Researcher: The target is a STAS/SEC14 domain-containing protein from Nisaea sp. What surface does the binder cover?

The target sequence is MPTIEHDKFPQRESKNVLWSVDPDRKLLFIELRGGVSDYDLLKYIPRIWKEHPEVVWFNSVVDVLEDGATGNWTWGALQQIAKEWKEFAQDRNPHRRVAVLTENYWITQIVNRALGFLFIGQQFHCFRDRDAATEWAAAGLAGSAD

The starting binder, a 69-residue minibinder, is MSESSEEAEELKRVARRVIEAVEEKLKESGNDNPDKRFVLRILKQIVNSSSNPGMLEDALEILLELLRQ

This is the structural model for those sequences.
Amino acid sequence: MPTIEHDKFPQRESKNVLWSVDPDRKLLFIELRGGVSDYDLLKYIPRIWKEHPEVVWFNSVVDVLEDGATGNWTWGALQQIAKEWKEFAQDRNPHRRVAVLTENYWITQIVNRALGFLFIGQQFHCFRDRDAATEWAAAGLAGSAD
Amino acid sequence: MSESSEEAEELKRVARRVIEAVEEKLKESGNDNPDKRFVLRILKQIVNSSSNPGMLEDALEILLELLRQ
């Protein structure tokens, strides 16, 4: 059983959005780097779901460590992504876990306090350690498969 | 206007005043940094686009923390 997905061949949607999956653990990994824009988010994130609809049942780890001050995305893009997720997922996976990798205190505050208003029912937690984030996200699927 | 809508508008008015104070603070020598500028941008967008009093209240708390730091 593969234990570390970053040793696998990542799928690249653009220079700023990378993704991969661990199907055994039902995890979707997304990495944002190098000045991700609203266009990148709105084009490439929903495309992953539409081209790989099985990820509706996956939890996610979103790495934003490398998109610091050069990131150019907005709250409006997150609002639109949340709307598209709701349309895509409907009532499926209502307690999806999304781990967010960041060392930015202020991003952590936004994630912990505001994202739940956009993604009702989903669980968002910030982590500095990738292994901790991955274990937390994976544990949620074991409970939600019921 | 509903109570929720009136509460949201009051929170927006307060948040906008705090945003102005944070912007002034960030102009001071040594206080400007990219992480604070980024999150302030996000908070301004939340304040401008939300009608949810809970979301606005949480955004205001983060803004007040930015002002204190």

Modeller: Its second and third helices cover a patch built from the target's Trp75, Trp106, Ile110 and Phe117, along with Arg113 and a loop around Gly71. All structures and binding outcomes here are computed, not measured.

Researcher: If the binder substitutions R41L and N52W were the only differences from the start, would predicted binding remain the same?

Modeller: Yes, roughly. Leucine cannot make Arg41's hydrogen bonds to the backbone of target Gly71 and Trp73, while Trp52 lies against target Phe117 as the asparagine does. Either both changes matter little or they cancel. Neither is kept.

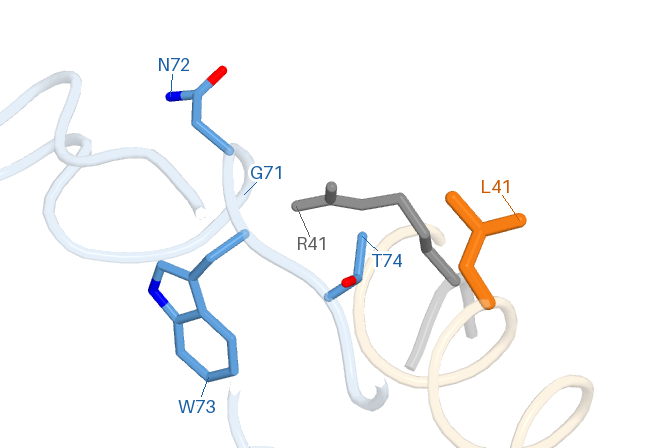
R41L near target Gly71 and Trp73, with the old side chain gray, the new one orange and target residues blue. Each close-up shows one of several predicted models, with close polar atoms joined by dashes; a bond that most other predictions lack is treated as absent in the text.

Researcher: Weaker or stronger: the binder with F38I and L43F?

Modeller: Weaker, as predicted. In the starting design, Phe38 rests against target Trp73 and Ile107, and Leu43 against target Ile110. The altered binder has no reliable placement, so contacts cannot explain the loss.

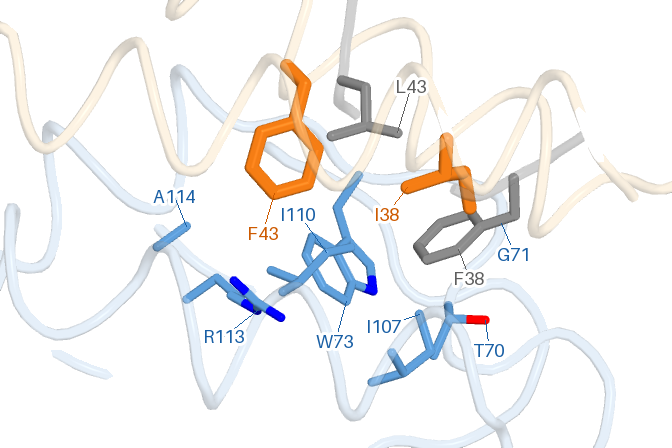
F38I and L43F with target Trp73, Ile107 and Ile110.

Researcher: Tighter or looser binding after P34K and V39A?

Modeller: Tighter in the prediction, making this the running best. Pro34 only grazes target Ala69, whereas lysine forms a salt bridge with target Asp67. Ala39 keeps the valine's contact with target Trp106 but no longer reaches Ile110. The new charge pair plausibly helps, though the substitutions come together.

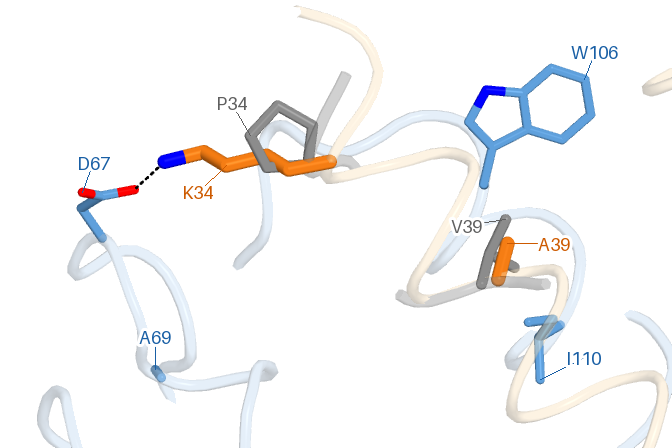
V39A and P34K with target Asp67, Ala69, Trp106 and Ile110.

Researcher: Which direction does the modelled affinity move with F38Y and L43F?

Modeller: Downward, so both are dropped. Tyr38 adds hydrogen bonds to the backbone of target Thr70 and Trp73, and Phe43 still meets target Ile110. However, binder Arg41 loses its bond to target Trp73, and binder Ile62 loses touch with target Ile110. The larger side chains may displace their neighbours.

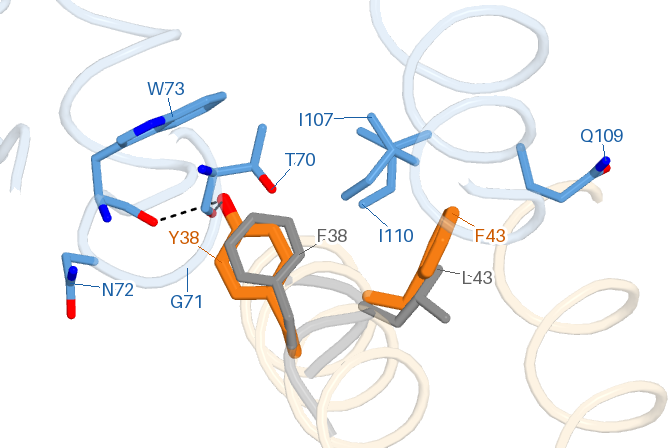
F38Y and L43F with target Thr70, Trp73 and Ile110.

Researcher: What's the predicted effect of I62V and L66F?

Modeller: Negative, and strongly so. Ile62 touches target Trp106, Gln109, Ile110 and Arg113; valine, one carbon shorter, reaches only the first two. Phe66 meets target Trp106 as the leucine does, and binder Asp35 loses its hydrogen bond to target Asn104. Underfilling position 62 is a possible cause.

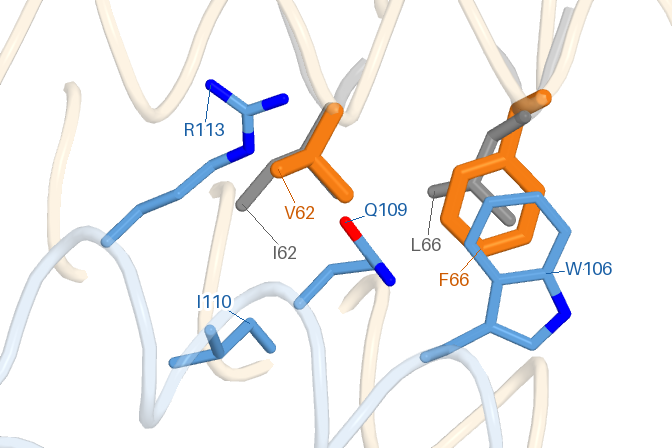
I62V and L66F with target Trp106, Gln109, Ile110 and Arg113.

Researcher: If L43I and I46D were the only differences from the running best, would binding remain the same?

Modeller: No, it is predicted to fall sharply. Leu43 and Ile46 cover target Ile110 and Trp75, respectively. The new arrangement is too uncertain to read, but a charge is generally a costly replacement for hydrocarbon against a tryptophan ring.

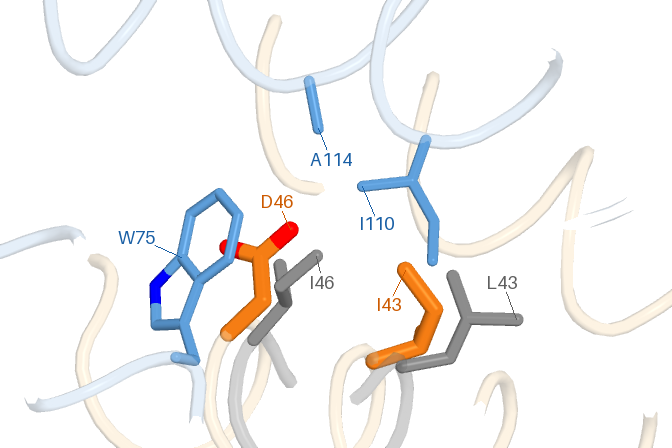
I46D and L43I with target Trp75 and Ile110.

Researcher: Weaker or stronger: the binder with F38N and M55L?

Modeller: Stronger in the prediction, and both carry forward. Phe38 leans on target Thr70, Trp73 and Ile107; asparagine instead hydrogen-bonds to Thr70's side chain and backbone. Leu55 keeps the methionine's contact with target Phe117 and adds Ala114. A small amide may suit the loop, and leucine the nonpolar helix face, but their contributions cannot be separated.

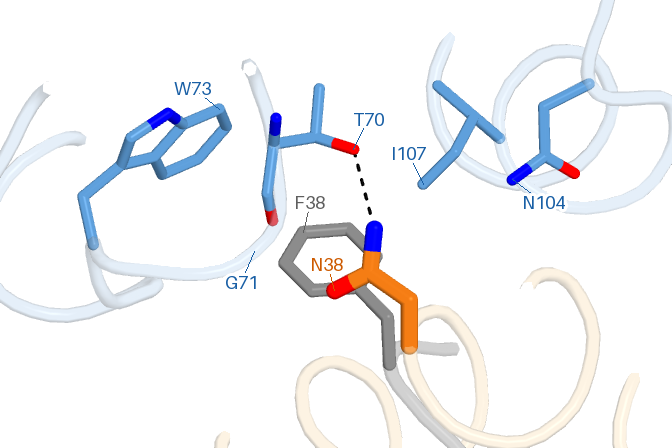
F38N with target Thr70, Trp73 and Ile107.

Researcher: Tighter or looser binding after D35Q and I62Q?

Modeller: Much looser, by prediction. Gln35 stays against target Asn104, adding a backbone hydrogen bond. Gln62 bonds to the backbone of target Ile110 but gives up the isoleucine's contacts with target Trp106 and Arg113. As with valine, reduced nonpolar coverage could be responsible.

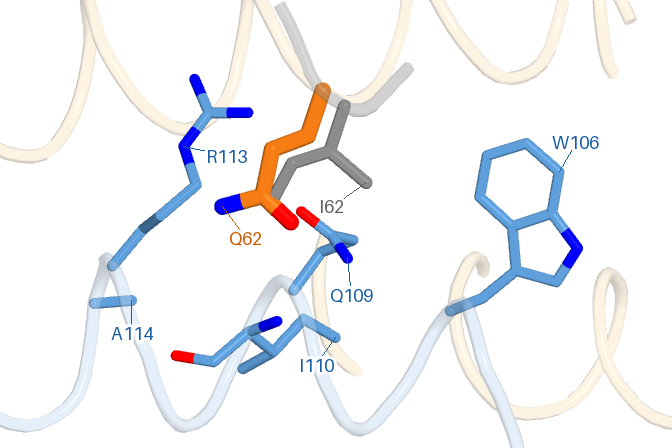
I62Q with target Trp106, Gln109, Ile110 and Arg113.

Researcher: Which direction does the predicted affinity move with S29T and L43A?

Modeller: Steeply downward. Position 29 stays off the target with either side chain. Alanine loses Leu43's contact with target Ile110, and the salt bridge from binder Glu61 to target Arg113 also disappears. Removing leucine probably leaves a gap in the hydrophobic interface.

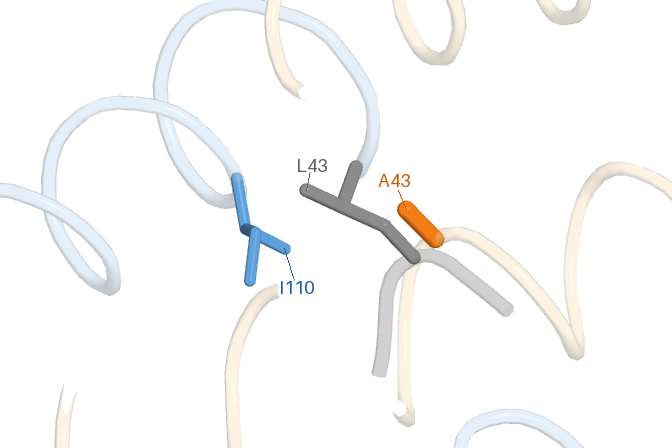
L43A with target Ile110.

Researcher: What's the modelled effect of K36W and E65V?

Modeller: Negative, by a wide margin. Trp36 lies against target Trp106 just as the lysine does. Val65 also keeps Trp106, but loses the glutamate's hydrogen bond and packing with target Tyr105. Valine's short, nonpolar side chain may suit this spot poorly, though the tryptophan could share the blame.

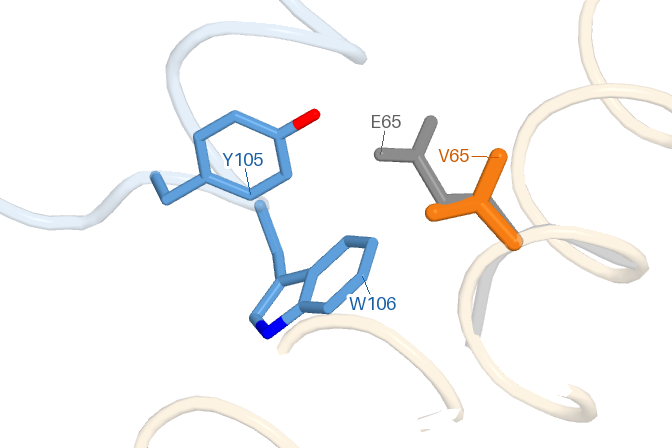
E65V with target Tyr105 and Trp106.

Researcher: If Q45S and L55W were the only differences from the running best, would predicted binding remain the same?

Modeller: No, it would decrease greatly. Ser45 preserves the glutamine's contacts with target Thr74 and the Trp75 backbone. Trp55 keeps target Phe117 and trades Ala114 for Trp75, Gln79 and Leu118, while binder Asn38 loses both bonds to target Thr70. The bulky ring may shift the binder enough to outweigh its wider reach.

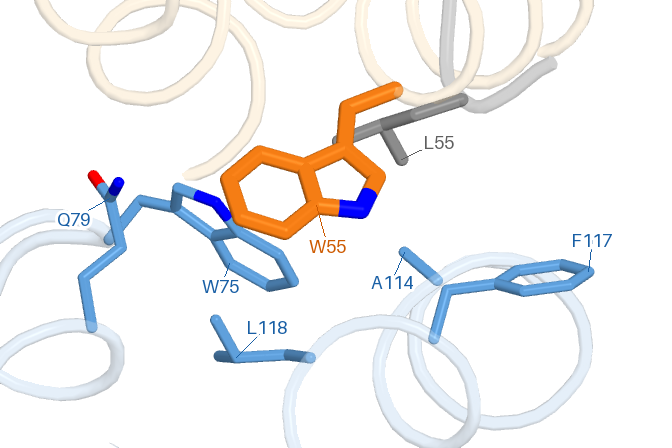
L55W with target Trp75, Gln79, Ala114, Phe117 and Leu118.

Researcher: Weaker or stronger: the binder with D58G and R68A?

Modeller: Stronger, as modelled, giving a new running best. Glycine gives up Asp58's salt bridge to target Arg113, and position 68 has no lasting contact either way. Meanwhile, binder Glu61 settles against target Arg113, Leu55 reaches target Trp75, and Asp35 regains its bond to target Asn104. Extra room may let the helix seat better, but that is an inference.

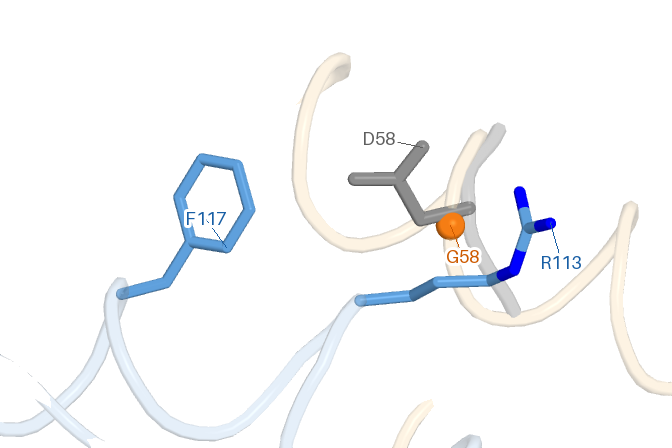
D58G with target Arg113 and Phe117.

Researcher: Tighter or looser binding after D35N and G54D?

Modeller: Looser, the prediction says. Asn35 touches target Asn104 without the aspartate's hydrogen bond. Gly54 only brushes target Phe117, whereas aspartate presses against it, and binder Asn52 loses contact with that ring. A charge there may be unfavorable, but either substitution could matter.

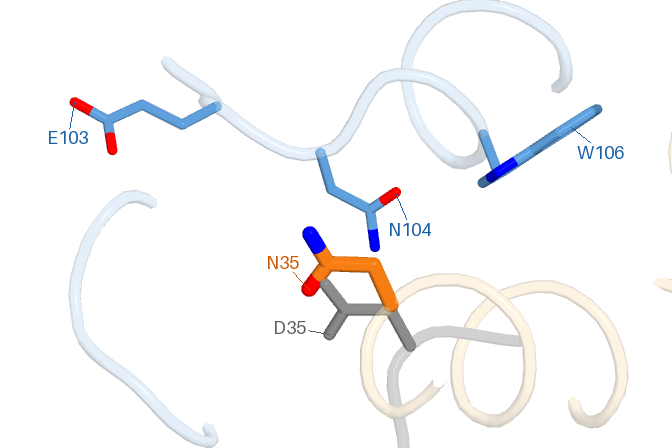
D35N with target Glu103, Asn104 and Trp106.

Researcher: Which direction does the computed affinity move with V22T and N52D?

Modeller: Nowhere much, so neither is adopted. Position 22 stays clear of the target, and Asp52 retains the asparagine's contact with target Phe117. Having also taken tryptophan with little net change, this binder loop position seems tolerant.

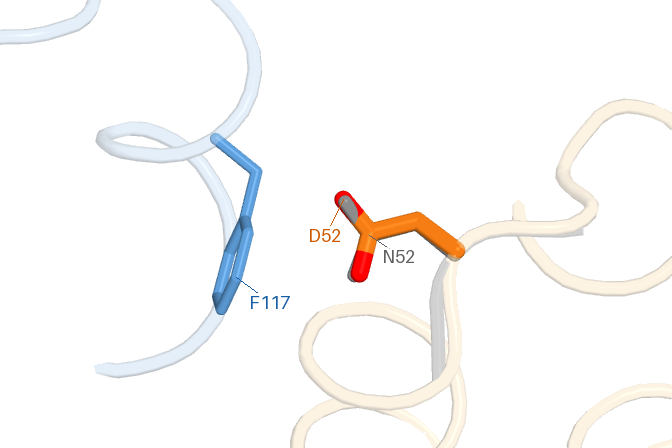
N52D with target Phe117.

Researcher: What's the predicted effect of E10R and D35N?

Modeller: Neutral, and the running best stands. Position 10 does not engage the target, and this time Asn35 keeps the hydrogen bond to target Asn104. Position 35 apparently needs no charge, which casts suspicion on G54D in the earlier pairing.

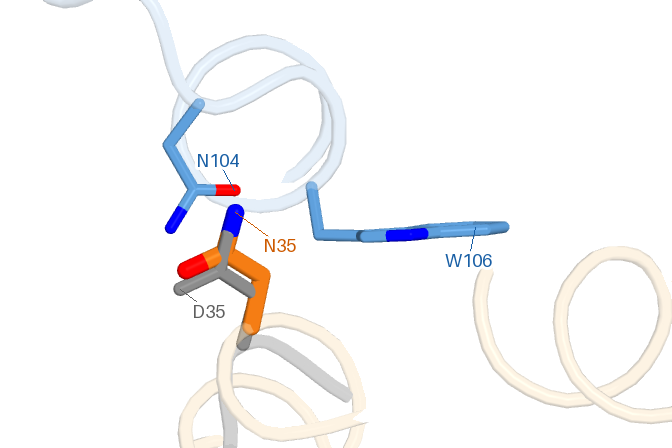
D35N with target Asn104 and Trp106.

Researcher: If K34E and S49E were the only differences from the running best, would binding remain the same?

Modeller: No, it is expected to decrease. Reversing the charge at 34 removes the salt bridge to target Asp67. Glu49, like the serine, only skims target Trp75 and Gln79, now grazing Gly76 too. The lost charge pair is the likelier cause.

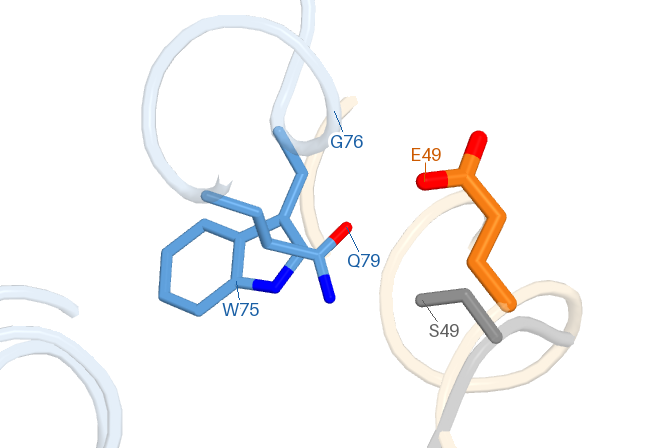
S49E with target Trp75, Gly76 and Gln79.

Researcher: Weaker or stronger: the binder with R41H and L55V?

Modeller: Far weaker, by prediction. Arg41 bonds to the backbone of target Thr70, Gly71 and Trp73; histidine keeps only Trp73. Val55 retains target Trp75 and Phe117 but loses the leucine's contact with Ala114. Since the earlier design with R41L changes little, the lost arginine bonds may not be the whole explanation.

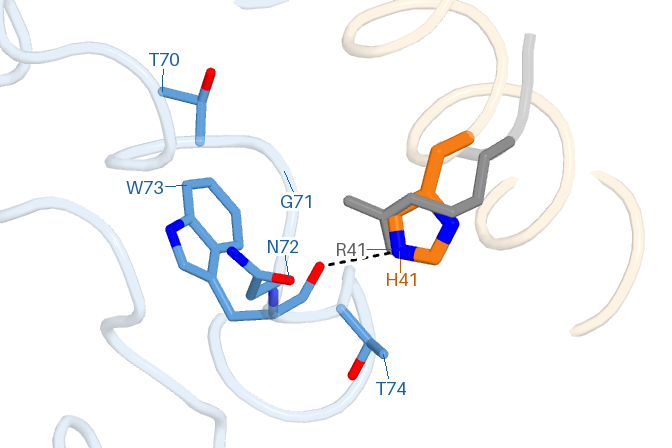
R41H with target Thr70, Gly71 and Trp73.

Researcher: Which design comes out best overall?

Modeller: The one carrying P34K, F38N, V39A, M55L, D58G and R68A. Its predicted binding is far better than the starting design's, and its interface is modelled with confidence.

Its sequence is MSESSEEAEELKRVARRVIEAVEEKLKESGNDNKDKRNALRILKQIVNSSSNPGLLEGALEILLELLAQ

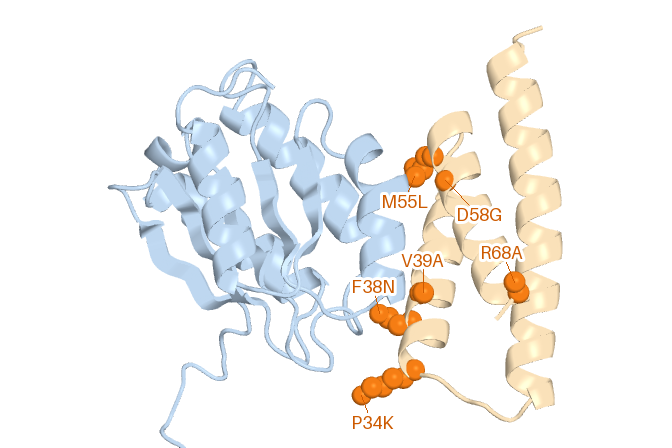
The final complex, with the target pale blue, the binder pale orange and side chains that differ from the start as orange spheres.

Researcher: What does this target want from a binder?

Modeller: With the caution that substitutions come in pairs, the predictions favor medium-sized hydrophobic side chains in the middle: binder Ile62 across target Trp106 and Ile110, Ile46 on target Trp75, and Leu55 between target Trp75, Ala114 and Phe117. Binder Leu43 is also worth keeping, as every design replacing it fares worse, although its direct contact is absent from the final model.

Around these, they favor matched polar partners: binder Lys34 for target Asp67, Asn38 and Arg41 for the target's Thr70 loop, aspartate or asparagine at 35 for target Asn104, Glu61 for target Arg113, and Glu65 for target Tyr105. Small residues suffice at binder positions 39 and 58. They argue against shrinking 43, 55 or 62, bulky rings at 43 or 55, a polar residue at 62, and acids at 34, 46 or probably 54.